Student: The target is a non-specific serine/threonine protein kinase from Obtectomera, possibly just one domain of it: MAAGGAEFVEGWLVAQVLGEGAYGEVRLLVHARTGAAVALKVARPAGGAGEAAREAALHRALRHPHVLRCLGERTHQGLHYLFLEYAPGGELFDRIEPDVGMREDDARRYWRQLLSGLAYLHGRGVAHRDIKPENLLLDNRDQLKISDFGMATLFRHGARERLLSRVCGTVPYAAPEVLRAAQRPYRAPPADLWAAALVLLAMLAGGEYRAAAPARPPAARTAAARRARCGSLAI

The starting design is an 80-residue minibinder: MSEIEELREEFEEVLEALDRFIEEAYKDDPKKRRRIKRLIRDLKEAFEQAFEIYEEFFESEEEFIEEMRFMLRALKKVNR

Folding the sequences together gives this model.
């Protein structure tokens, strides 16, 4: 691990920490001579064997103007590092003015870019499973980049599509059929597109939808997806 | 016809209009047209499922209708 200002890889310095969370942290690397920038995702060493390697393998195979590029990976001293395209425009989340959203022309452009990226992913048999404004980054030309493949999986092998049964993603954006996946497996592409539609709604209305009351039973159902209101779309 | 059924039909019309628009807009690029049409089909399925099971996840029919009307307006704004 490198300290700020210390060389991490020949010629590259850690400039700052961009974010931290349960996954580990993201650091900005800057090349000392050229000023070029990359993002470095450092995975925690514990837990799910191969999770970081699986994410890297899936992400490294993707090439599209609206999918964040994975540049490479490295394991060093028990930590897994994922080298990523740096998106200096930050998260789409931060472009959404509470109760207002954003300009309609900007929302339309981002929507089209998001759909283009998703069409690519689904054409490659990849389900993202965590589409939300926090995972949509903006580059220096204000182009949208789908990021964070930590929950992504393959839903198709060759010509055969498989149904998914894991409940995952972020509750305010999770499709209704994902919330009952343990009972009834679901098709992956519609669930990603439901989340995308909710991103569109957030961009045009600000993401301050009413907090939903808990979902009405059928008996024994878990709490409604809409209950988690932190940064979420709520009714 | 109920308000839910009317709203469902409005959604179908908006998504069908988008489908027809894509068909014409990309008629000279079959690969891109096919990819985007499949995505639109999946978007239609996302809303069809919501209309089928909303009672399990929304407090009331009125709440679901309100949210879907906002969504319908959003979709119309971006189909220009």
């Amino acid at each position: 691990m490198a300290a700020g200002g210390a060389e991490f890889v020949e010629g590259w310095l850690v400039a700052q920490v961009l974010g931290e969370g349960a996954y580990g942290e993201v650091r900005l690397l800057v090349h000392a001579r050229t000023g070029a920038a990359v993002a470095l995702k450092v995975a925690r060493p514990a837990g799910g064997a191969g999770e970081a390697a699986r994410e890297a393998a899936l992400h490294r195979a993707l090439r599209h103007p609206h999918v964040l590029r994975c540049l490479g990976e490295r394991t060093h001293q028990g930590l897994h590092y994922l080298f990523l395209e740096y998106a200096p425009g930050g998260e789409l989340f931060d472009r959404i003015e509470p109760d207002v959203g954003m300009r309609e022309d900007d929302a339309r452009r981002y929507w089209r870019q998001l759909l283009s990226g998703l069409a690519y992913l689904h054409g490659r048999g990849v389900a993202h499973r965590d589409i939300k404004p926090e995972n949509l980054l903006l580059d220096n030309r204000d182009q949208l980049k789908i990021s964070d493949f930590g929950m992504a999986t393959l839903f198709r092998h060759g010509a055969r599509e498989r149904l998914l049964s894991r409940v995952c993603g972020t509750v305010p954006y999770a499709a209704p059929e994902v919330l009952r996946a343990a009972q009834r497996p679901y098709r992956a592409p519609p669930a990603d597109l439901w989340a995308a539609a909710l991103v569109l709604l957030a961009m045009l209305a600000g993401g301050e939808y009413r907090a939903a009351a808990p979902a009405r039973p059928p008996a024994a159902r878990t709490a409604a997806a809409r209950r988690a209101r932190c940064g979420s779309l709520a009714i | 016809m109920s308000e839910i059924e009317e709203l469902r039909e409005e959604f179908e019309e908006v998504l069908e209009a988008l489908d027809r628009f894509i068909e014409e807009a990309y008629k000279d690029d079959p690969k891109k047209r096919r990819r985007i049409k499949r995505l639109i089909r999946d978007l239609k399925e996302a809303f069809e499922q919501a209309f089928e099971i909303y009672e399990e996840f929304f407090e009331s029919e009125e709440e679901f209708i309100e949210e879907m009307r906002f969504m319908l307006r959003a979709l119309k704004k971006v189909n220009r």

How does it sit?

Tutor: All structures and binding effects here are computed, not measured. The binder's second and third helices lie against a largely helical surface. Binder Leu39, Leu43, Phe47, Met71 and Val78 cover a hydrophobic patch that includes target Leu115, Leu193, Trp194 and Leu200. Binder Asp42 and Glu45 form salt bridges with target Arg187, and Glu56 with Arg180. Every residue we name above 100 is the target's; the others are the binder's.

Student: Each round modifies the best design so far, the reference. What does D42E/F58I do?

Tutor: It is expected to hurt badly, and no reliable pose emerges. Asp42 paired with target Arg187 beside Pro189 and Pro190, while loop residue Phe58 only grazed Arg216. Glutamate keeps the charge but may be too long for that spot, though either mutation could be responsible.

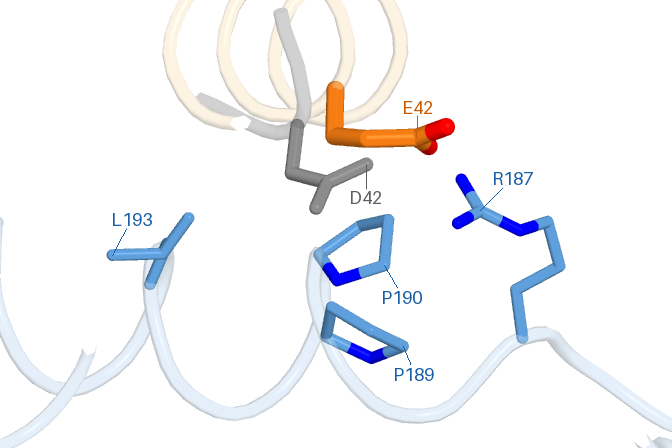
D42E, overlaid on the earlier pose near target Arg187, Pro189 and Pro190, with the old side chain gray, the new one orange and target residues blue. Each close-up shows one of several predicted models, with close polar atoms joined by dashes; a bond that most other predictions lack is treated as absent in the text.

Student: And F21M/F57V?

Tutor: This pair is predicted to be helpful and becomes the reference. Met21, in the first helix, brushes target Arg112, where Phe21 had no steady contact. Val57 keeps Pro176 but gives up Leu179 and Ala215. Binder Arg80 also stops crowding the like-charged Arg108, which may help, although it loses a hydrogen bond to Arg112.

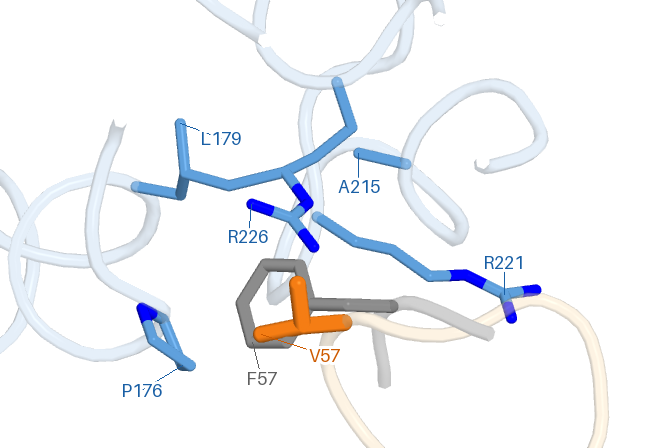
F57V near target Pro176, Leu179 and Ala215.

Student: What about D42S/E56K?

Tutor: The prediction is severely damaging, with no dependable pose. Both original acids in the second helix paired with target arginines, Asp42 with Arg187 and Glu56 with Arg180. Serine removes one charge and lysine reverses the other, plausibly costing both salt bridges.

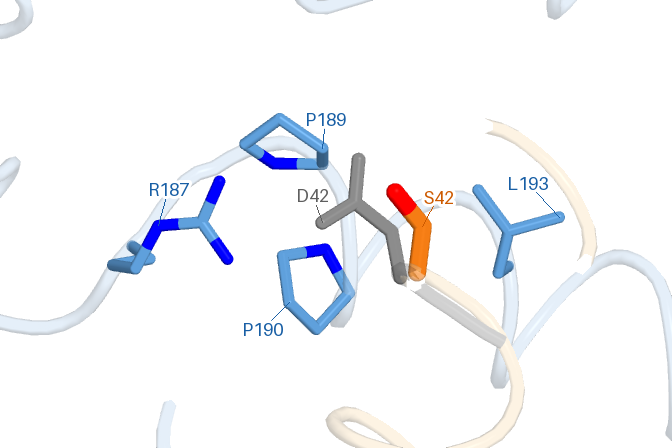
D42S, overlaid on the earlier pose beside target Arg187, Pro189 and Pro190.

Student: How does D42E/L43F fare?

Tutor: It is predicted to bind more weakly. Glu42 trades the Arg187 salt bridge for a hydrogen bond to target His122. Phe43 adds Trp111 and Leu115 to leucine's contact with Leu193, but binder Ala46 loses Trp194 and Phe47 loses Ala197. The extra bulk may disturb its neighbors' fit.

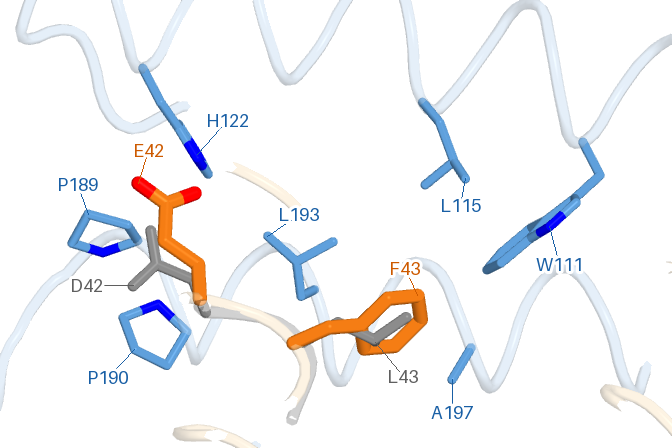
D42E/L43F among target Trp111, Leu115, His122 and Leu193.

Student: What comes of E63L/R80D?

Tutor: It is predicted to be harmless but no better, so the reference stays. Leu63, in the third helix, rests on target Ala212 as glutamate did. Terminal Asp80 loses Arg80's backbone hydrogen bond to Arg108, while binder Lys77 gains a salt bridge to Glu104, perhaps compensating.

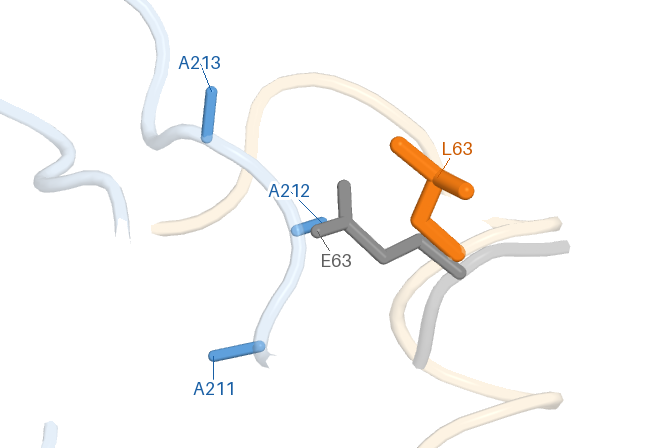
E63L beside target Ala211, Ala212 and Ala213.

Student: And V57M/L75V?

Tutor: That is expected to hurt a great deal. Met57 retains valine's contact with target Pro176, but Val75 scarcely reaches Leu200, which Leu75 packed against. Arg80 also loses its hydrogen bond to Arg108. Shortening position 75 may loosen the third helix, though the pair prevents firm blame.

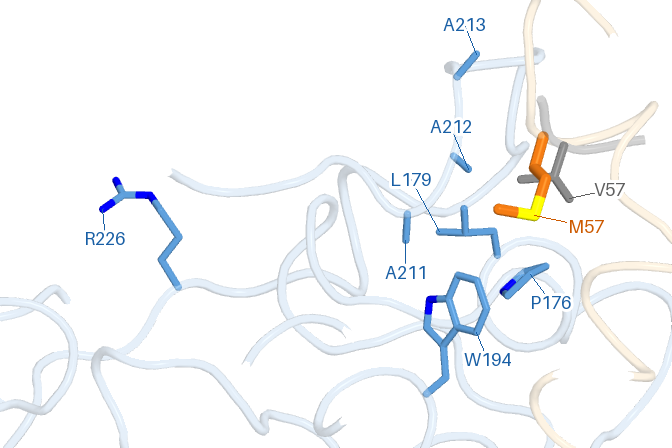
V57M near target Pro176 and Leu179.

Student: What happens with F47I/E63R?

Tutor: The model predicts it to be harmful. Phe47 lay against target Trp194 and Ala197, whereas Ile47 only skims Trp194. Arg63 shifts from Ala212 to Ala211. Losing the broad aromatic face in the middle of the patch seems the likelier cause.

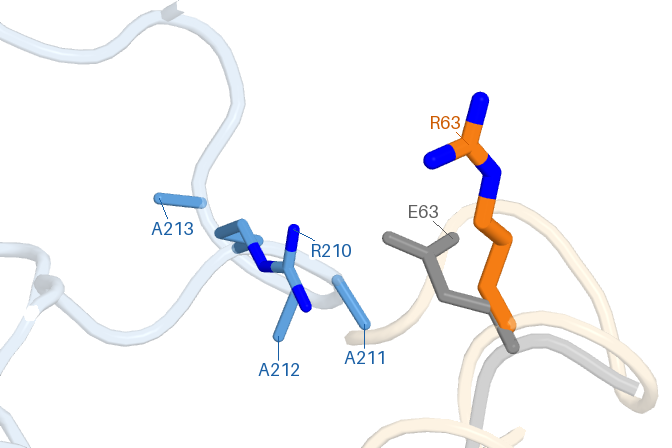
E63R near target Arg210, Ala211 and Ala212.

Student: How about M71Y/V78W?

Tutor: Far weaker binding is predicted, and the pose becomes uncertain. In the third helix, Met71 nestled among target Ala197, Leu198 and Leu201, and Val78 among Arg108, Trp111 and Leu200. One or both sites may lack room for a large, rigid ring.

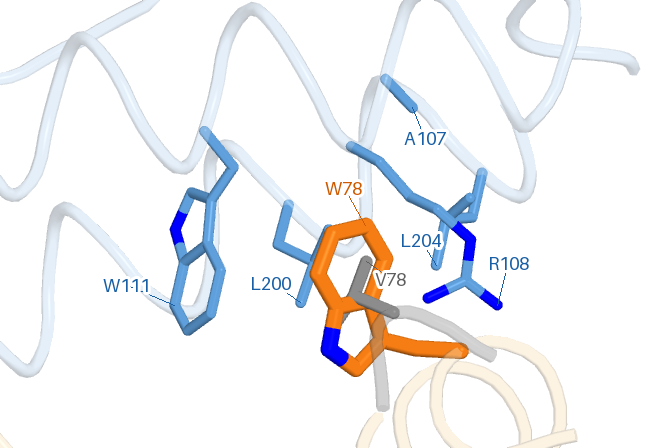
V78W near target Arg108, Trp111 and Leu200.

Student: And L43V/M68R?

Tutor: This is predicted to be very damaging, with no trustworthy placement. Leu43 packed against target Leu193, and Met68 against Trp194. Valine has less reach, and arginine brings charge to a hydrophobic contact; either could undermine the interface.

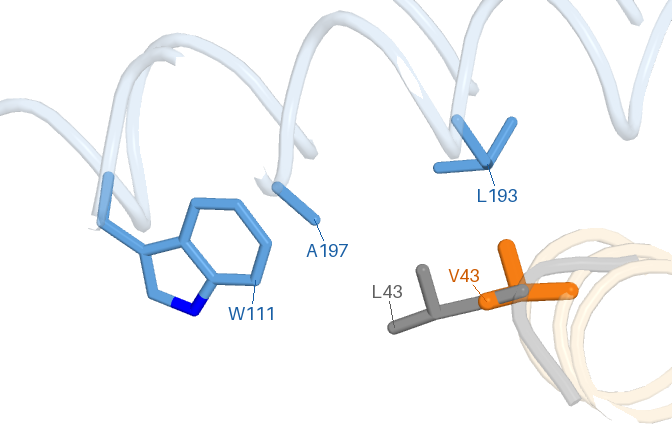
L43V, overlaid on the earlier pose near target Trp111, Leu193 and Ala197.

Student: What does L39Q/V57F give?

Tutor: It is predicted to be tolerated, without displacing the reference. Gln39 loses target Leu118 but keeps Leu115, Ala119 and Leu193, and hydrogen-bonds to Leu115's backbone. Phe57 regains Leu179 alongside Pro176. Position 39 can apparently accept a polar group that finds a partner.

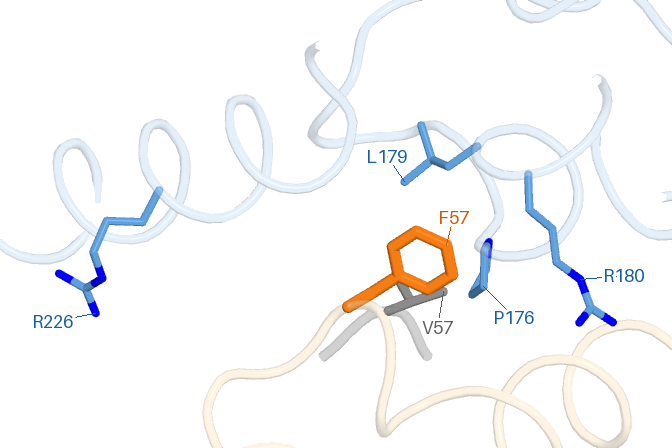
V57F near target Pro176, Leu179 and Arg180.

Student: What about L43Y/F47L?

Tutor: Expect it to hurt considerably. Tyr43 keeps target Leu193 and adds Ala197, but Leu47 makes no steady contact where phenylalanine covered Trp194 and Ala197. As with isoleucine earlier, an aliphatic side chain seems a poor substitute for that ring, though tyrosine may contribute to the loss.

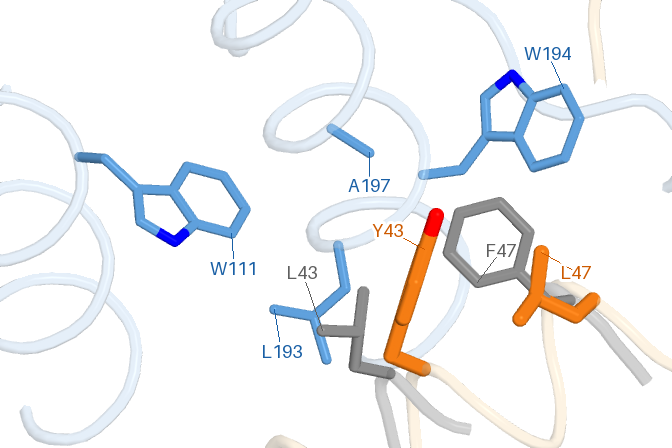
L43Y/F47L among target Trp111, Leu193, Trp194 and Ala197.

Student: And D19A/E59P?

Tutor: The pair is predicted to be advantageous and becomes the reference. Neither position touches the target steadily, before or after. Elsewhere, binder Leu75 gains target Trp111, and Val78 a backbone hydrogen bond to Arg112. Alanine may stabilize the first helix and proline may stiffen the loop, but direct contacts do not explain the gain.

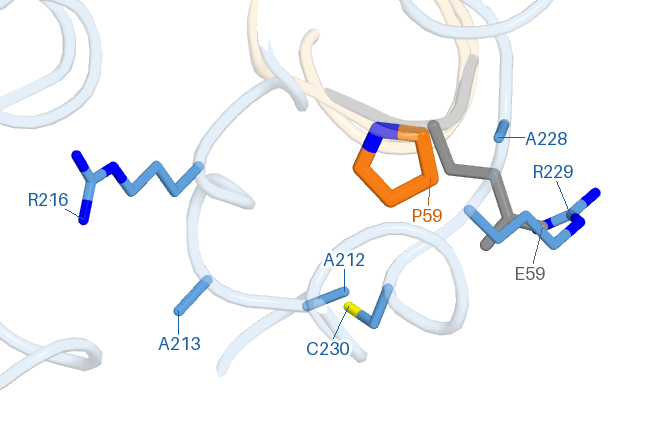
E59P near target Ala212, Ala213 and Arg216.

Student: How does Q49N/F58Y compare?

Tutor: It is predicted to bind more tightly, so it is the new reference. Asn49, in the second helix, preserves glutamine's hydrogen bond and packing with target Glu177. Tyr58 only grazes Trp194, which Phe58 packed against in the preceding reference. The contacts offer no clear reason for the improvement.

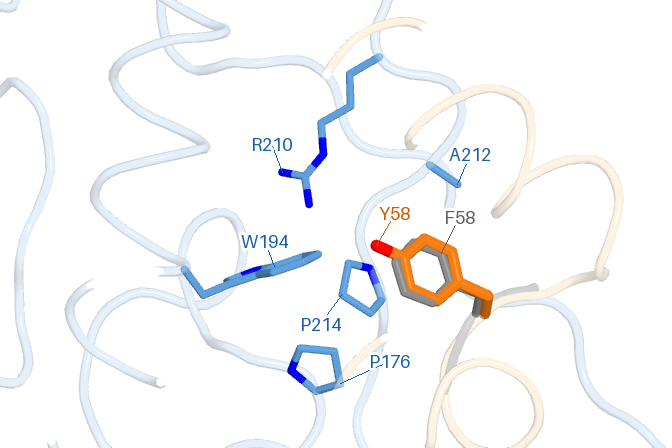
F58Y near target Pro176, Trp194 and Arg210.

Student: What about L39E/F70L?

Tutor: It is expected neither to help nor to hurt, and is not kept. Glu39 leaves target Leu115, Leu118 and Leu193, retains Ala119 and hydrogen-bonds to His122. Leu70 contacts Leu201 in place of phenylalanine's Tyr209. Again, a hydrogen bond at position 39 may offset lost packing.

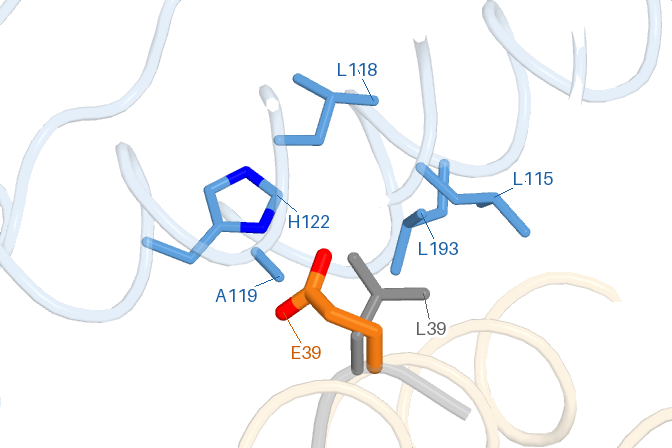
L39E near target Leu115, Ala119 and His122.

Student: And R35P/E63W?

Tutor: These are predicted to be tolerated, leaving the reference unchanged. Arg35 only brushed target Ala119, Tyr120 and Gly123, and Pro35 still brushes Ala119. Neither Glu63 nor Trp63 makes steady contact here. Both positions appear peripheral.

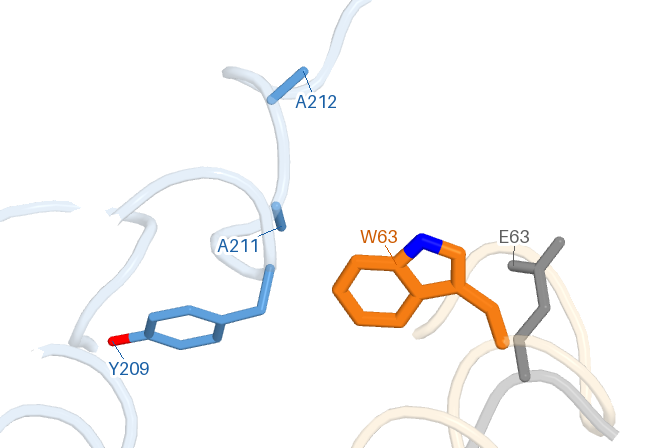
E63W near target Tyr209, Ala211 and Ala212.

Student: What does D42F/K77E do?

Tutor: It is predicted to be very harmful. Phe42 adds packing against target His122 and Leu193 but forfeits the Arg187 salt bridge. Glu77 keeps lysine's Leu204 contact and backbone hydrogen bond to Arg108, yet puts a negative charge beside Glu104. Lost attraction and new repulsion probably outweigh the added packing.

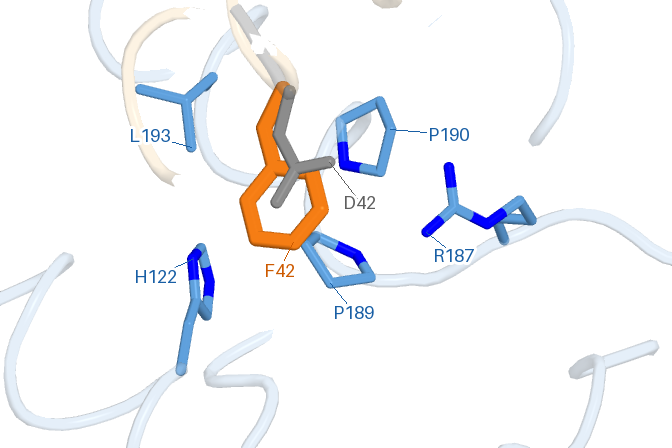
D42F near target His122, Arg187, Pro189 and Leu193.

Student: Which design comes out best?

Tutor: The one carrying F21M/F57V, D19A/E59P and Q49N/F58Y. It has a confidently modelled interface and is predicted to bind much more tightly than the start: MSEIEELREEFEEVLEALARMIEEAYKDDPKKRRRIKRLIRDLKEAFENAFEIYEEVYPSEEEFIEEMRFMLRALKKVNR

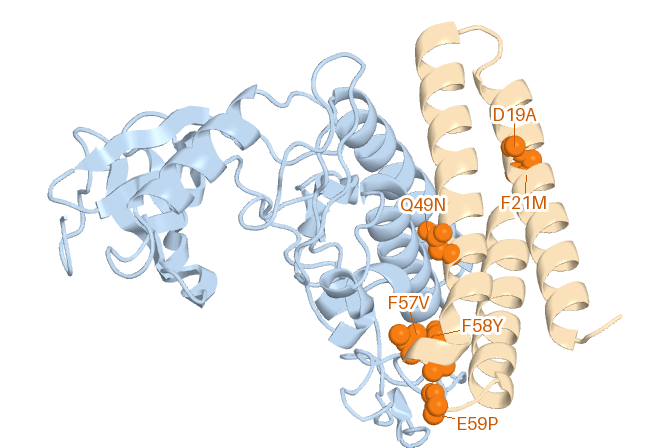
The final complex, with the target pale blue, the binder pale orange and side chains that differ from the start as orange spheres.

Student: So what does this target want from a binder?

Tutor: Mutations came in pairs, so individual roles remain inferences. The predictions favor a hydrophobic center on two helices: aromatic Phe47 and flexible Met68 against target Trp194, Leu43 against Leu193, Met71 by Leu198 and Leu201, and Leu75 and compact Val78 against Leu200.

Around it, they favor acids facing the target's arginines: Asp42 and Glu45 at Arg187, Glu56 at Arg180 and, in the final design, Glu67 at Arg210. Every variant replacing Asp42 fares worse, even with glutamate. An amide at 49 suits target Glu177, and lysine at 77 suits Glu104.

Positions 35, 39, 63, 70 and 80 look more forgiving, and the predicted gains come from changes outside the center. The predictions argue against resizing the central side chains, introducing charge among them, or placing like charges face to face.